# Reshaping an antibody interface on a DUF982 protein

The surface covered by this antibody Fv consisted of two strands, the loop joining them, and a stretch near the C-terminus of a DUF982 domain-containing protein from Mesorhizobium. It offered hydrophobic side chains, arginines and backbone groups available for hydrogen bonding.

Target sequence: MRSFSSPVYVRTDRLGLCYGVDHVQKAAEQLRKWSKRGPRWHKAMILCQSALEGDPIDPQIIRKAFQAAAKEADMLFPSD

Starting Fv: VH: EVQLVESGGGLVQPGRSLRLSCAASGFTSSRLAFHWARQVPGKGLEWVSGIEWATSYTEYADSVKGRFAMSRDNAKNSLYLEMNSLRTEDTALYYCAKQRVPFVGEGSSGFDVWGQGTTVTVSS VL: DIQMTQSPSSLSASVGDRVTITCRASQSISNWLSWYQQKPGKAPKLLINSASTLQSGVPPWFSGSGSGTDFTLTISSLQPEDFATYYCQQLYSYPTTFGQGTKVEIK

Predicted complex (target, then binder):
């Protein structure tokens, strides 16, 4: 598992319940569920897929890209 | 500390409109939901609507869908409830309340901060 | 919608009594239940989350238990400040719903 330094919280399909994404595999799974797929989504997905295929990508770079994709999709609960 | 202050209540005739406001202060997290709940004097609590602060996602009780609209204003740290086509059964004390949004696998969280309420009376 | 039924609707008790209030859901809500205390003229106060987790600052003589459909709020030794109305709330599905309340009065 390639872990994030801290979770990225994203909305579920229910008001008042969010999901903590704390590693690359979970991030890829969430991205596949989202219907809003802009440039930030594509960048995050490419990075996730490359890392899962064994490329040595820093998980914190992927976390940042995933966070940007979540904000783009109106899915992000900012941590701080 | 988090504080919520409701305003905008009053006496109105059926079919008219009011806008309730909830001024929020002291919160440092955006992993929050805010809610309106109401209570007829001497009776129980009824949930009316909720909004996720970060995403603006909303939900409504069936009794108010299509008539009420909940919103937020980030610049003013405020929540609003636009109440249209008011009915006598909408008469109540209206509370604004805060909920910390739990994540999946964490337990549930109730409404941990409430305002003092603002009274809405709908009568002829 | 999930209906929440509290029992009893009211009770009379003396300081020092053990008080038990129950809340029953019309379908399973796991442990997604909160308890509130409300004094006359005041807003509700959150006591318990997740059926059994005490909110910070709540006195230790409050406790909660249950899962699924049957839940209990216990006041192990009733204090003068605990005379109030108590509500349960399910947070399992929207619309979130409250029980009708249980009024605890001084005997």
């Amino acid at each position: 598992m390639r872990s994030f330094s801290s979770p990225v919280y994203v909305r579920t399909d229910r008001l008042g319940l969010c999901y903590g994404v704390d590693h690359v595999q979970k991030a890829a799974e969430q991205l596949r569920k989202w219907s809003k797929r802009g440039p930030r989504w594509h960048k995050a997905m490419i990075l996730c897929q490359s890392a899962l295929e064994g490329d040595p990508i820093d998980p914190q770079i992927i976390r940042k890209a995933f966070q940007a994709a979540a904000k783009e999709a109106d899915m992000l609960f900012p941590s701080d | 500390e988090v504080q919520l202050v409701e305003s905008g209540g009053g006496l109105v005739q059926p079919g008219r409109s009011l806008r309730l406001s909830c001024a929020a202060s002291g919160f440092t997290s955006s992993r929050l939901a805010f809610h309106w709940a109401r209570q007829v004097p001497g009776k129980g609590l009824e949930w009316v609507s909720g909004i996720e602060w970060a995403t603006s996602y909303t939900e409504y009780a069936d009794s108010v869908k299509g008539r009420f609209a909940m919103s937020r204003d980030n610049a003013k740290n405020s929540l609003y409830l636009e109440m249209n086509s008011l009915r006598t059964e909408d008469t109540a004390l209206y509370y604004c309340a805060k909920q910390r949004v739990p994540f999946v696998g964490e337990g549930s969280s109730g409404f941990d901060v409430w305002g003092q309420g603002t009274t809405v009376t709908v009568s002829s | 919608d999930i209906q929440m039924t509290q029992s009893p609707s009211s009770l009379s008790a003396s300081v020092g009594d053990r008080v038990t209030i129950t809340c029953r859901a019309s379908q399973s809500i796991s442990n997604w239940l909160s308890w509130y205390q409300q004094k006359p003229g005041k807003a509700p106060k959150l006591l318990i989350n997740s059926a059994s987790t005490l909110q910070s600052g709540v006195p230790p003589w409050f406790s909660g238990s249950g899962s699924g459909t049957d839940f209990t709020l216990t006041i192990s030794s009733l204090q003068p400040e605990d005379f109030a109305t108590y509500y349960c709330q399910q947070l399992y599905s929207y619309p979130t719903t409250f029980g009708q309340g249980t009024k605890v009065e001084i005997k």

Numbering is sequential along each chain, with no antibody scheme applied. Binder residues are marked VH or VL, and unmarked residues belong to the target.

At the start, CDR-H3 lay along G16 to Y19 and reached Y9. CDR-H2 covered R11, L15 and F77, CDR-H1 met C18 and P78, and VL touched R14, L15 and L17. All structures and binding outcomes here were computed, and none was measured. Each mutant was built on the best design so far, called the incumbent.

## 1. VH A54L

Relative to the starting design, VH A54L weakened the predicted association with the target. The CDR-H2 alanine had rested against F77, whereas the leucine mutant could not be placed reliably. A methyl group may have been all that fitted beside the ring, and alanine stayed.

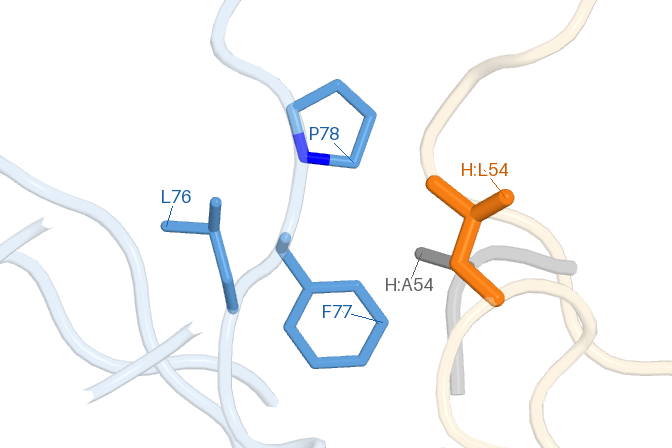
VH A54L beside target L76, F77 and P78, with the old side chain gray, the new one orange and target residues blue. Each close-up shows one of several predicted models, with close polar atoms joined by dashes; some don't hold up in repeat predictions, and the text doesn't count them.

## 2. VH R31I

In predicted binding, the VH R31I mutant was improved, and it became the incumbent. This CDR-H1 position gave up arginine's contact with C18 and settled against F77 and S79. A compact hydrocarbon probably suited the phenyl ring's surroundings better than a long, charged side chain.

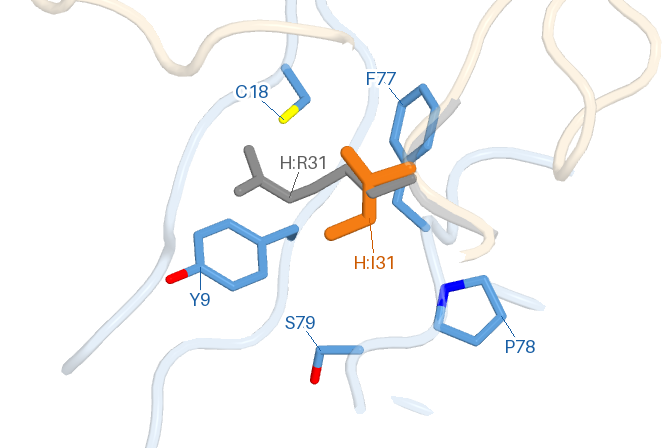
VH R31I with target Y9, C18, F77 and S79.

## 3. VH F103I

As a result of VH F103I, computed affinity fell sharply, and the replacement was dropped. The CDR-H3 phenylalanine had lain against Y9 and C18. Isoleucine is smaller and branches near the backbone, but with no dependable model of the complex, the reason it fared badly in this setting remained unclear.

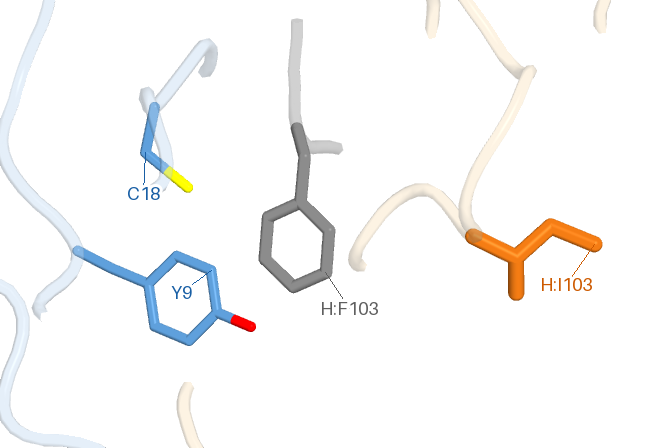
VH F103I laid onto the earlier design's pose, near target Y9 and C18.

## 4. VH Q99N

Set against the incumbent, the VH Q99N mutant was predicted to bind far more weakly. This CDR-H3 glutamine had only grazed L15 and G16, yet shortening it by one methylene left the binding mode uncertain. Such light contacts did not explain the loss, so the glutamine, which was retained, may have supported the loop's shape.

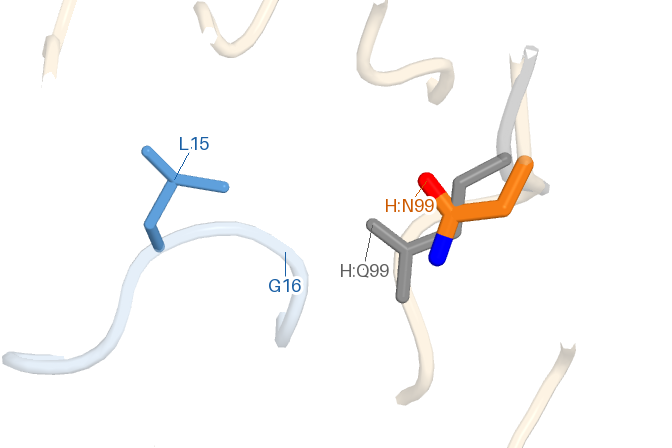
VH Q99N overlaid on the earlier pose, beside target L15 and G16.

## 5. VL Y94F

Given VL Y94F, the binder was expected to bind about as well as before, so the incumbent stood. Both rings leaned on L15 from CDR-L3, suggesting that the tyrosine hydroxyl contributed little.

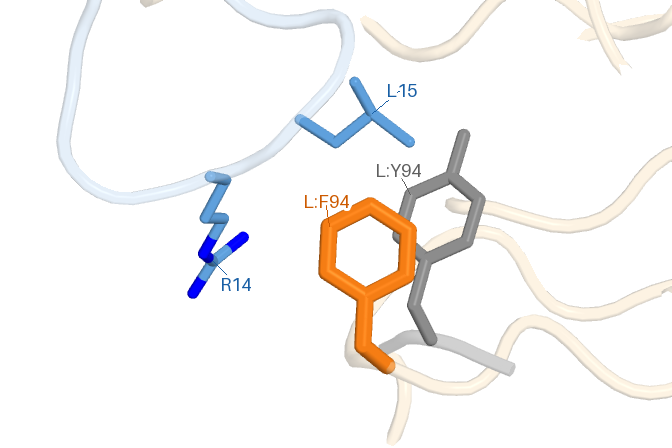
VL Y94F next to target R14 and L15.

## 6. VH A54W

Compared with the incumbent, VH A54W greatly weakened the modelled association and was discarded. Alanine's contact with F77 gave way to a complex that could not be positioned with confidence. Together with the milder loss for leucine, this suggested a tight space where more bulk cost more.

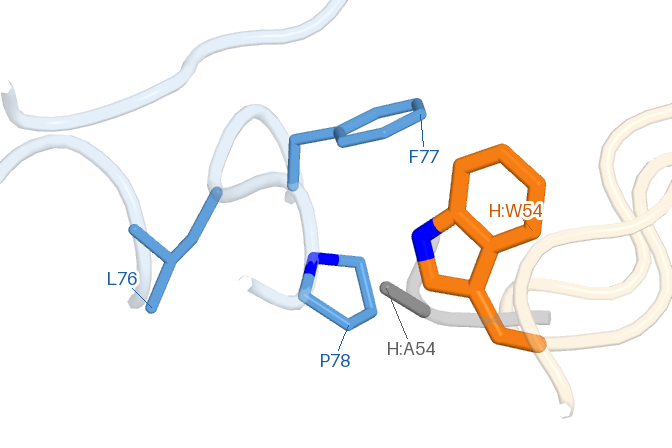
VH A54W alongside target L76, F77 and P78.

## 7. VH I31M

Predicted binding was impaired in the VH I31M mutant, so isoleucine remained. Methionine kept the contacts with F77 and S79 and also reached Y9. The contacts alone did not account for the decline, though ordering a more flexible side chain may have cost more than the extra reach returned.

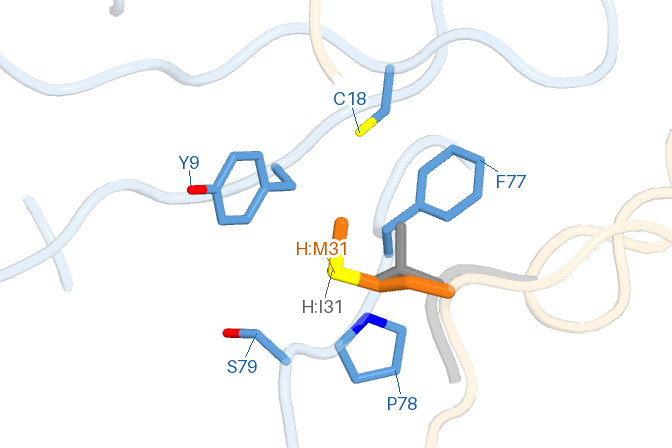
VH I31M among target Y9, C18, F77 and S79.

## 8. VH F103S

With VH F103S, expected affinity dropped steeply, and the incumbent was kept. No trustworthy arrangement emerged once the ring covering Y9 and C18 was gone. Small, polar serine presumably offered too little nonpolar surface for that patch.

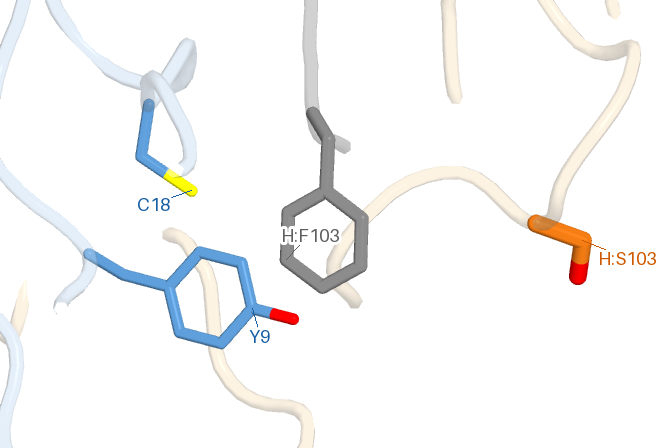
VH F103S superimposed on the earlier pose, with target Y9 and C18.

## 9. VH Y57H

Between the VH Y57H mutant and the incumbent, the mutant was much the weaker predicted binder and was set aside. The CDR-H2 tyrosine had rested on R11 and L15, while histidine left the docking unresolved. Its smaller, more polar ring may have covered the arginine and leucine poorly.

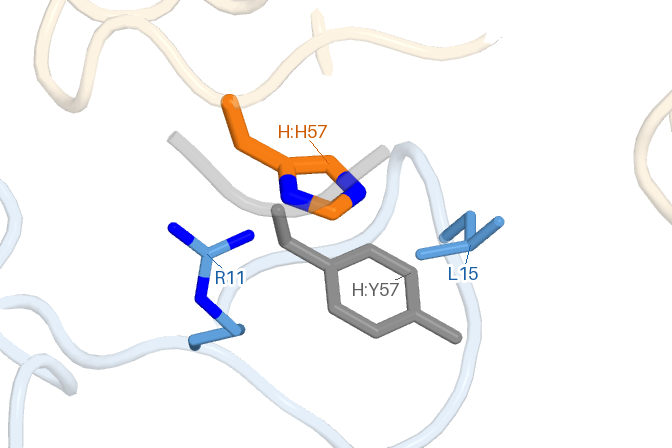
VH Y57H beside target R11 and L15.

## 10. VH S29N and VH V104M

Given VH S29N and VH V104M, the binder was expected to bind far worse, and neither was kept. The CDR-H1 serine had made no consistent target contact. The CDR-H3 valine had touched L17 and Y19 while its backbone hydrogen-bonded to that of C18. This made methionine the likelier culprit, but the mutant had no reliable bound structure and the two effects could not be separated.

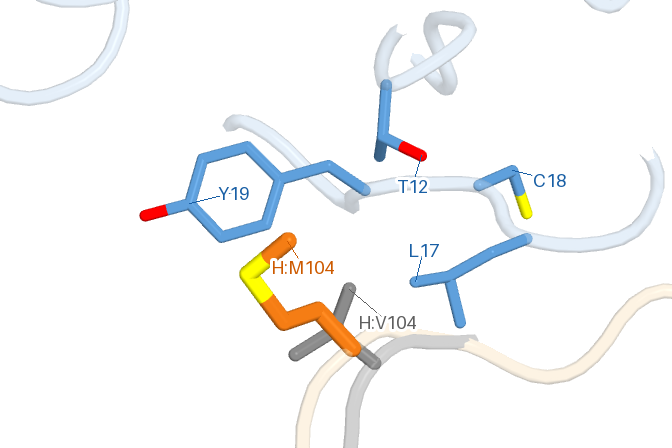
VH V104M with target T12, L17, C18 and Y19.

## 11. VH P102I and VH V104L

Relative to the incumbent, VH P102I with VH V104L left the predicted association about the same, and the pair was not adopted. Within CDR-H3, isoleucine kept proline's backbone hydrogen bond to C18, added one to G16 and touched L17. Leucine preserved valine's contacts with L17, Y19 and the C18 backbone, while VH I31 lost S79. Gains and costs may have cancelled.

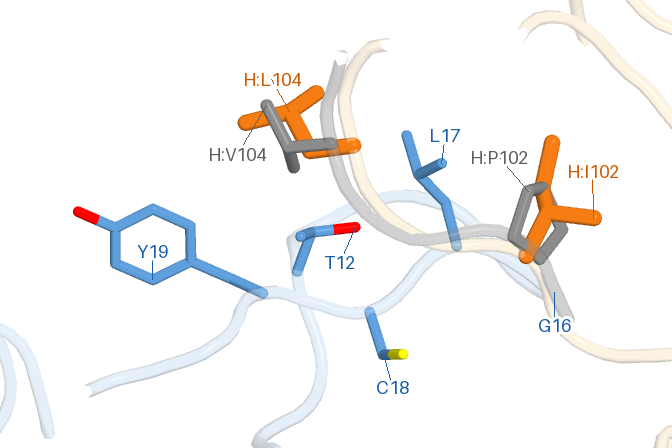
VH P102I and VH V104L along target G16, L17, C18 and Y19.

## 12. VH P102A

In modelled binding, the VH P102A mutant was improved, and it took over as incumbent. Alanine hydrogen-bonded to the backbones of both G16 and C18, although VH I31 again lost S79.

Proline lacks an amide hydrogen, so replacing it frees a backbone donor, which plausibly explained the bond to G16. Isoleucine had made that bond too without a net gain, perhaps because its bulk or the accompanying leucine offset the benefit.

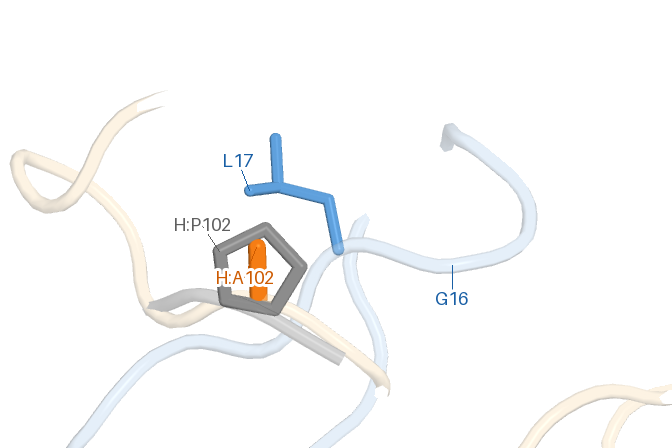
VH P102A beside target G16 and L17.

## 13. VH Y57W

Following VH Y57W, predicted affinity decreased greatly, so tyrosine stayed. Its packing against R11 and L15 was replaced by no convincing binding mode. Since a smaller and a larger ring had both fared badly, the site seemed to need something close to tyrosine's shape.

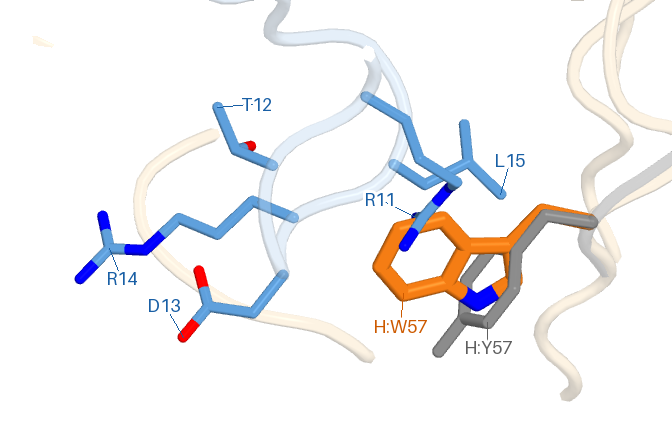
VH Y57W placed on the earlier pose, near target R11 through L15.

## 14. VH T55I

Against the incumbent, the VH T55I mutant was computed to bind far more weakly and was rejected. The CDR-H2 threonine had by now nestled among R11, D74, M75 and F77, whereas the mutant's placement was uncertain. Exchanging a hydroxyl for an ethyl group may have crowded this partly charged site.

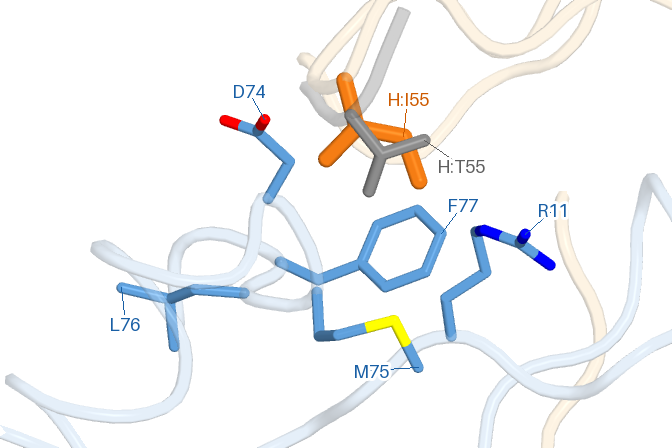
VH T55I among target R11, D74, M75 and F77.

## 15. VH F103I and VL Y94D

Given VH F103I and VL Y94D, the binder was expected to bind better, and this mutant became the incumbent. Isoleucine maintained the contacts with Y9 and C18. Aspartate traded tyrosine's packing on L15 for a hydrogen bond to its backbone, and VH H35 in CDR-H1 newly touched L15.

VH F103I alone had been very damaging in the earlier prediction, so context evidently mattered. The aspartate, the VH P102A acquired in between, or both may have made the difference. Neither new replacement could be credited alone.

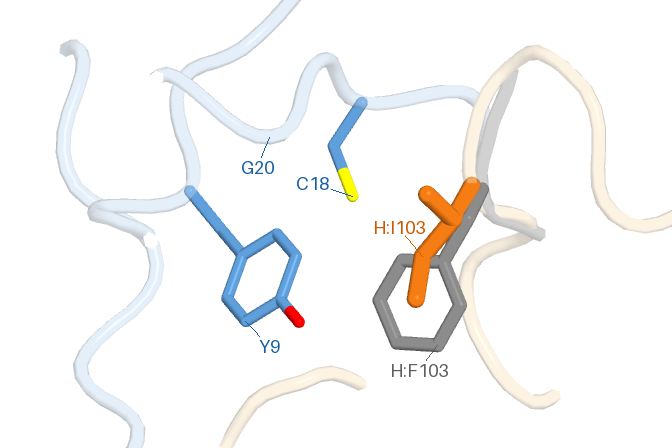
VH F103I with target Y9, C18 and G20.

## 16. VH A102M and VL W32Y

Relative to the incumbent, VH A102M with VL W32Y scarcely altered the predicted association, and neither was carried forward. Methionine kept both backbone bonds to G16 and C18. In CDR-L1, tryptophan's packing on L17 dwindled to a light brush of tyrosine against R14 and L17. VH S30 also lost its bond to the P78 backbone, and VH H35 lost L15. The contacts did not explain why these losses cost so little.

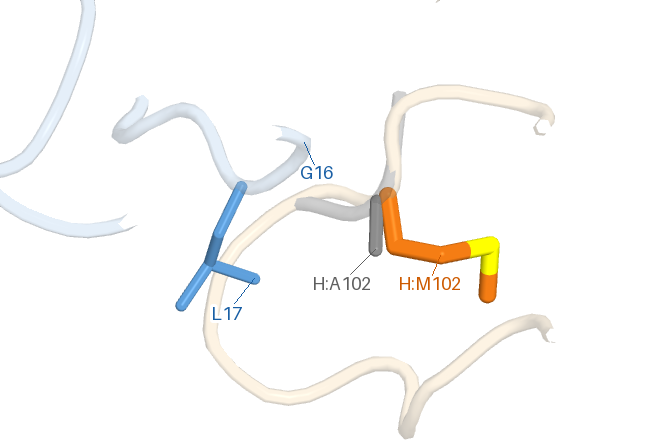
VH A102M near target G16 and L17.

## The resulting design and the target's preferences

The best design was mutant 15, carrying VH R31I, VH P102A, VH F103I and VL Y94D. It was predicted to bind far better than the start, with a confidently modelled interface.

Final Fv: VH: EVQLVESGGGLVQPGRSLRLSCAASGFTSSILAFHWARQVPGKGLEWVSGIEWATSYTEYADSVKGRFAMSRDNAKNSLYLEMNSLRTEDTALYYCAKQRVAIVGEGSSGFDVWGQGTTVTVSS VL: DIQMTQSPSSLSASVGDRVTITCRASQSISNWLSWYQQKPGKAPKLLINSASTLQSGVPPWFSGSGSGTDFTLTISSLQPEDFATYYCQQLYSDPTTFGQGTKVEIK

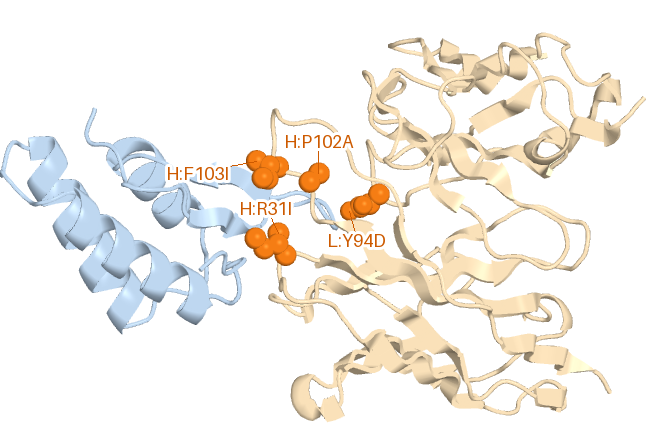
The whole final complex, with the target pale blue, the binder pale orange and side chains that differ from the start as orange spheres.

The predictions favored a CDR-H3 that paired its backbone with G16 and C18, with alanine preferred over proline at VH 102. Hydrophobic side chains at VH 101, 103 and 104 covered Y9, L17, C18 and Y19. Isoleucine at VH 103 was favored only in the company of VH A102 and VL D94.

Around F77, the models preferred isoleucine at VH 31, a small alanine at VH 54 and threonine at VH 55. At R11 they favored tyrosine at VH 57, next to a salt bridge from VH E52, which was never varied. VL Y92 and VL D94 held the target loop through hydrogen bonds to R14 and L15.

The predictions argued against bulk at VH 54, isoleucine at VH 55, histidine or tryptophan at VH 57, serine at VH 103, and shortening VH Q99, however slight its contacts looked.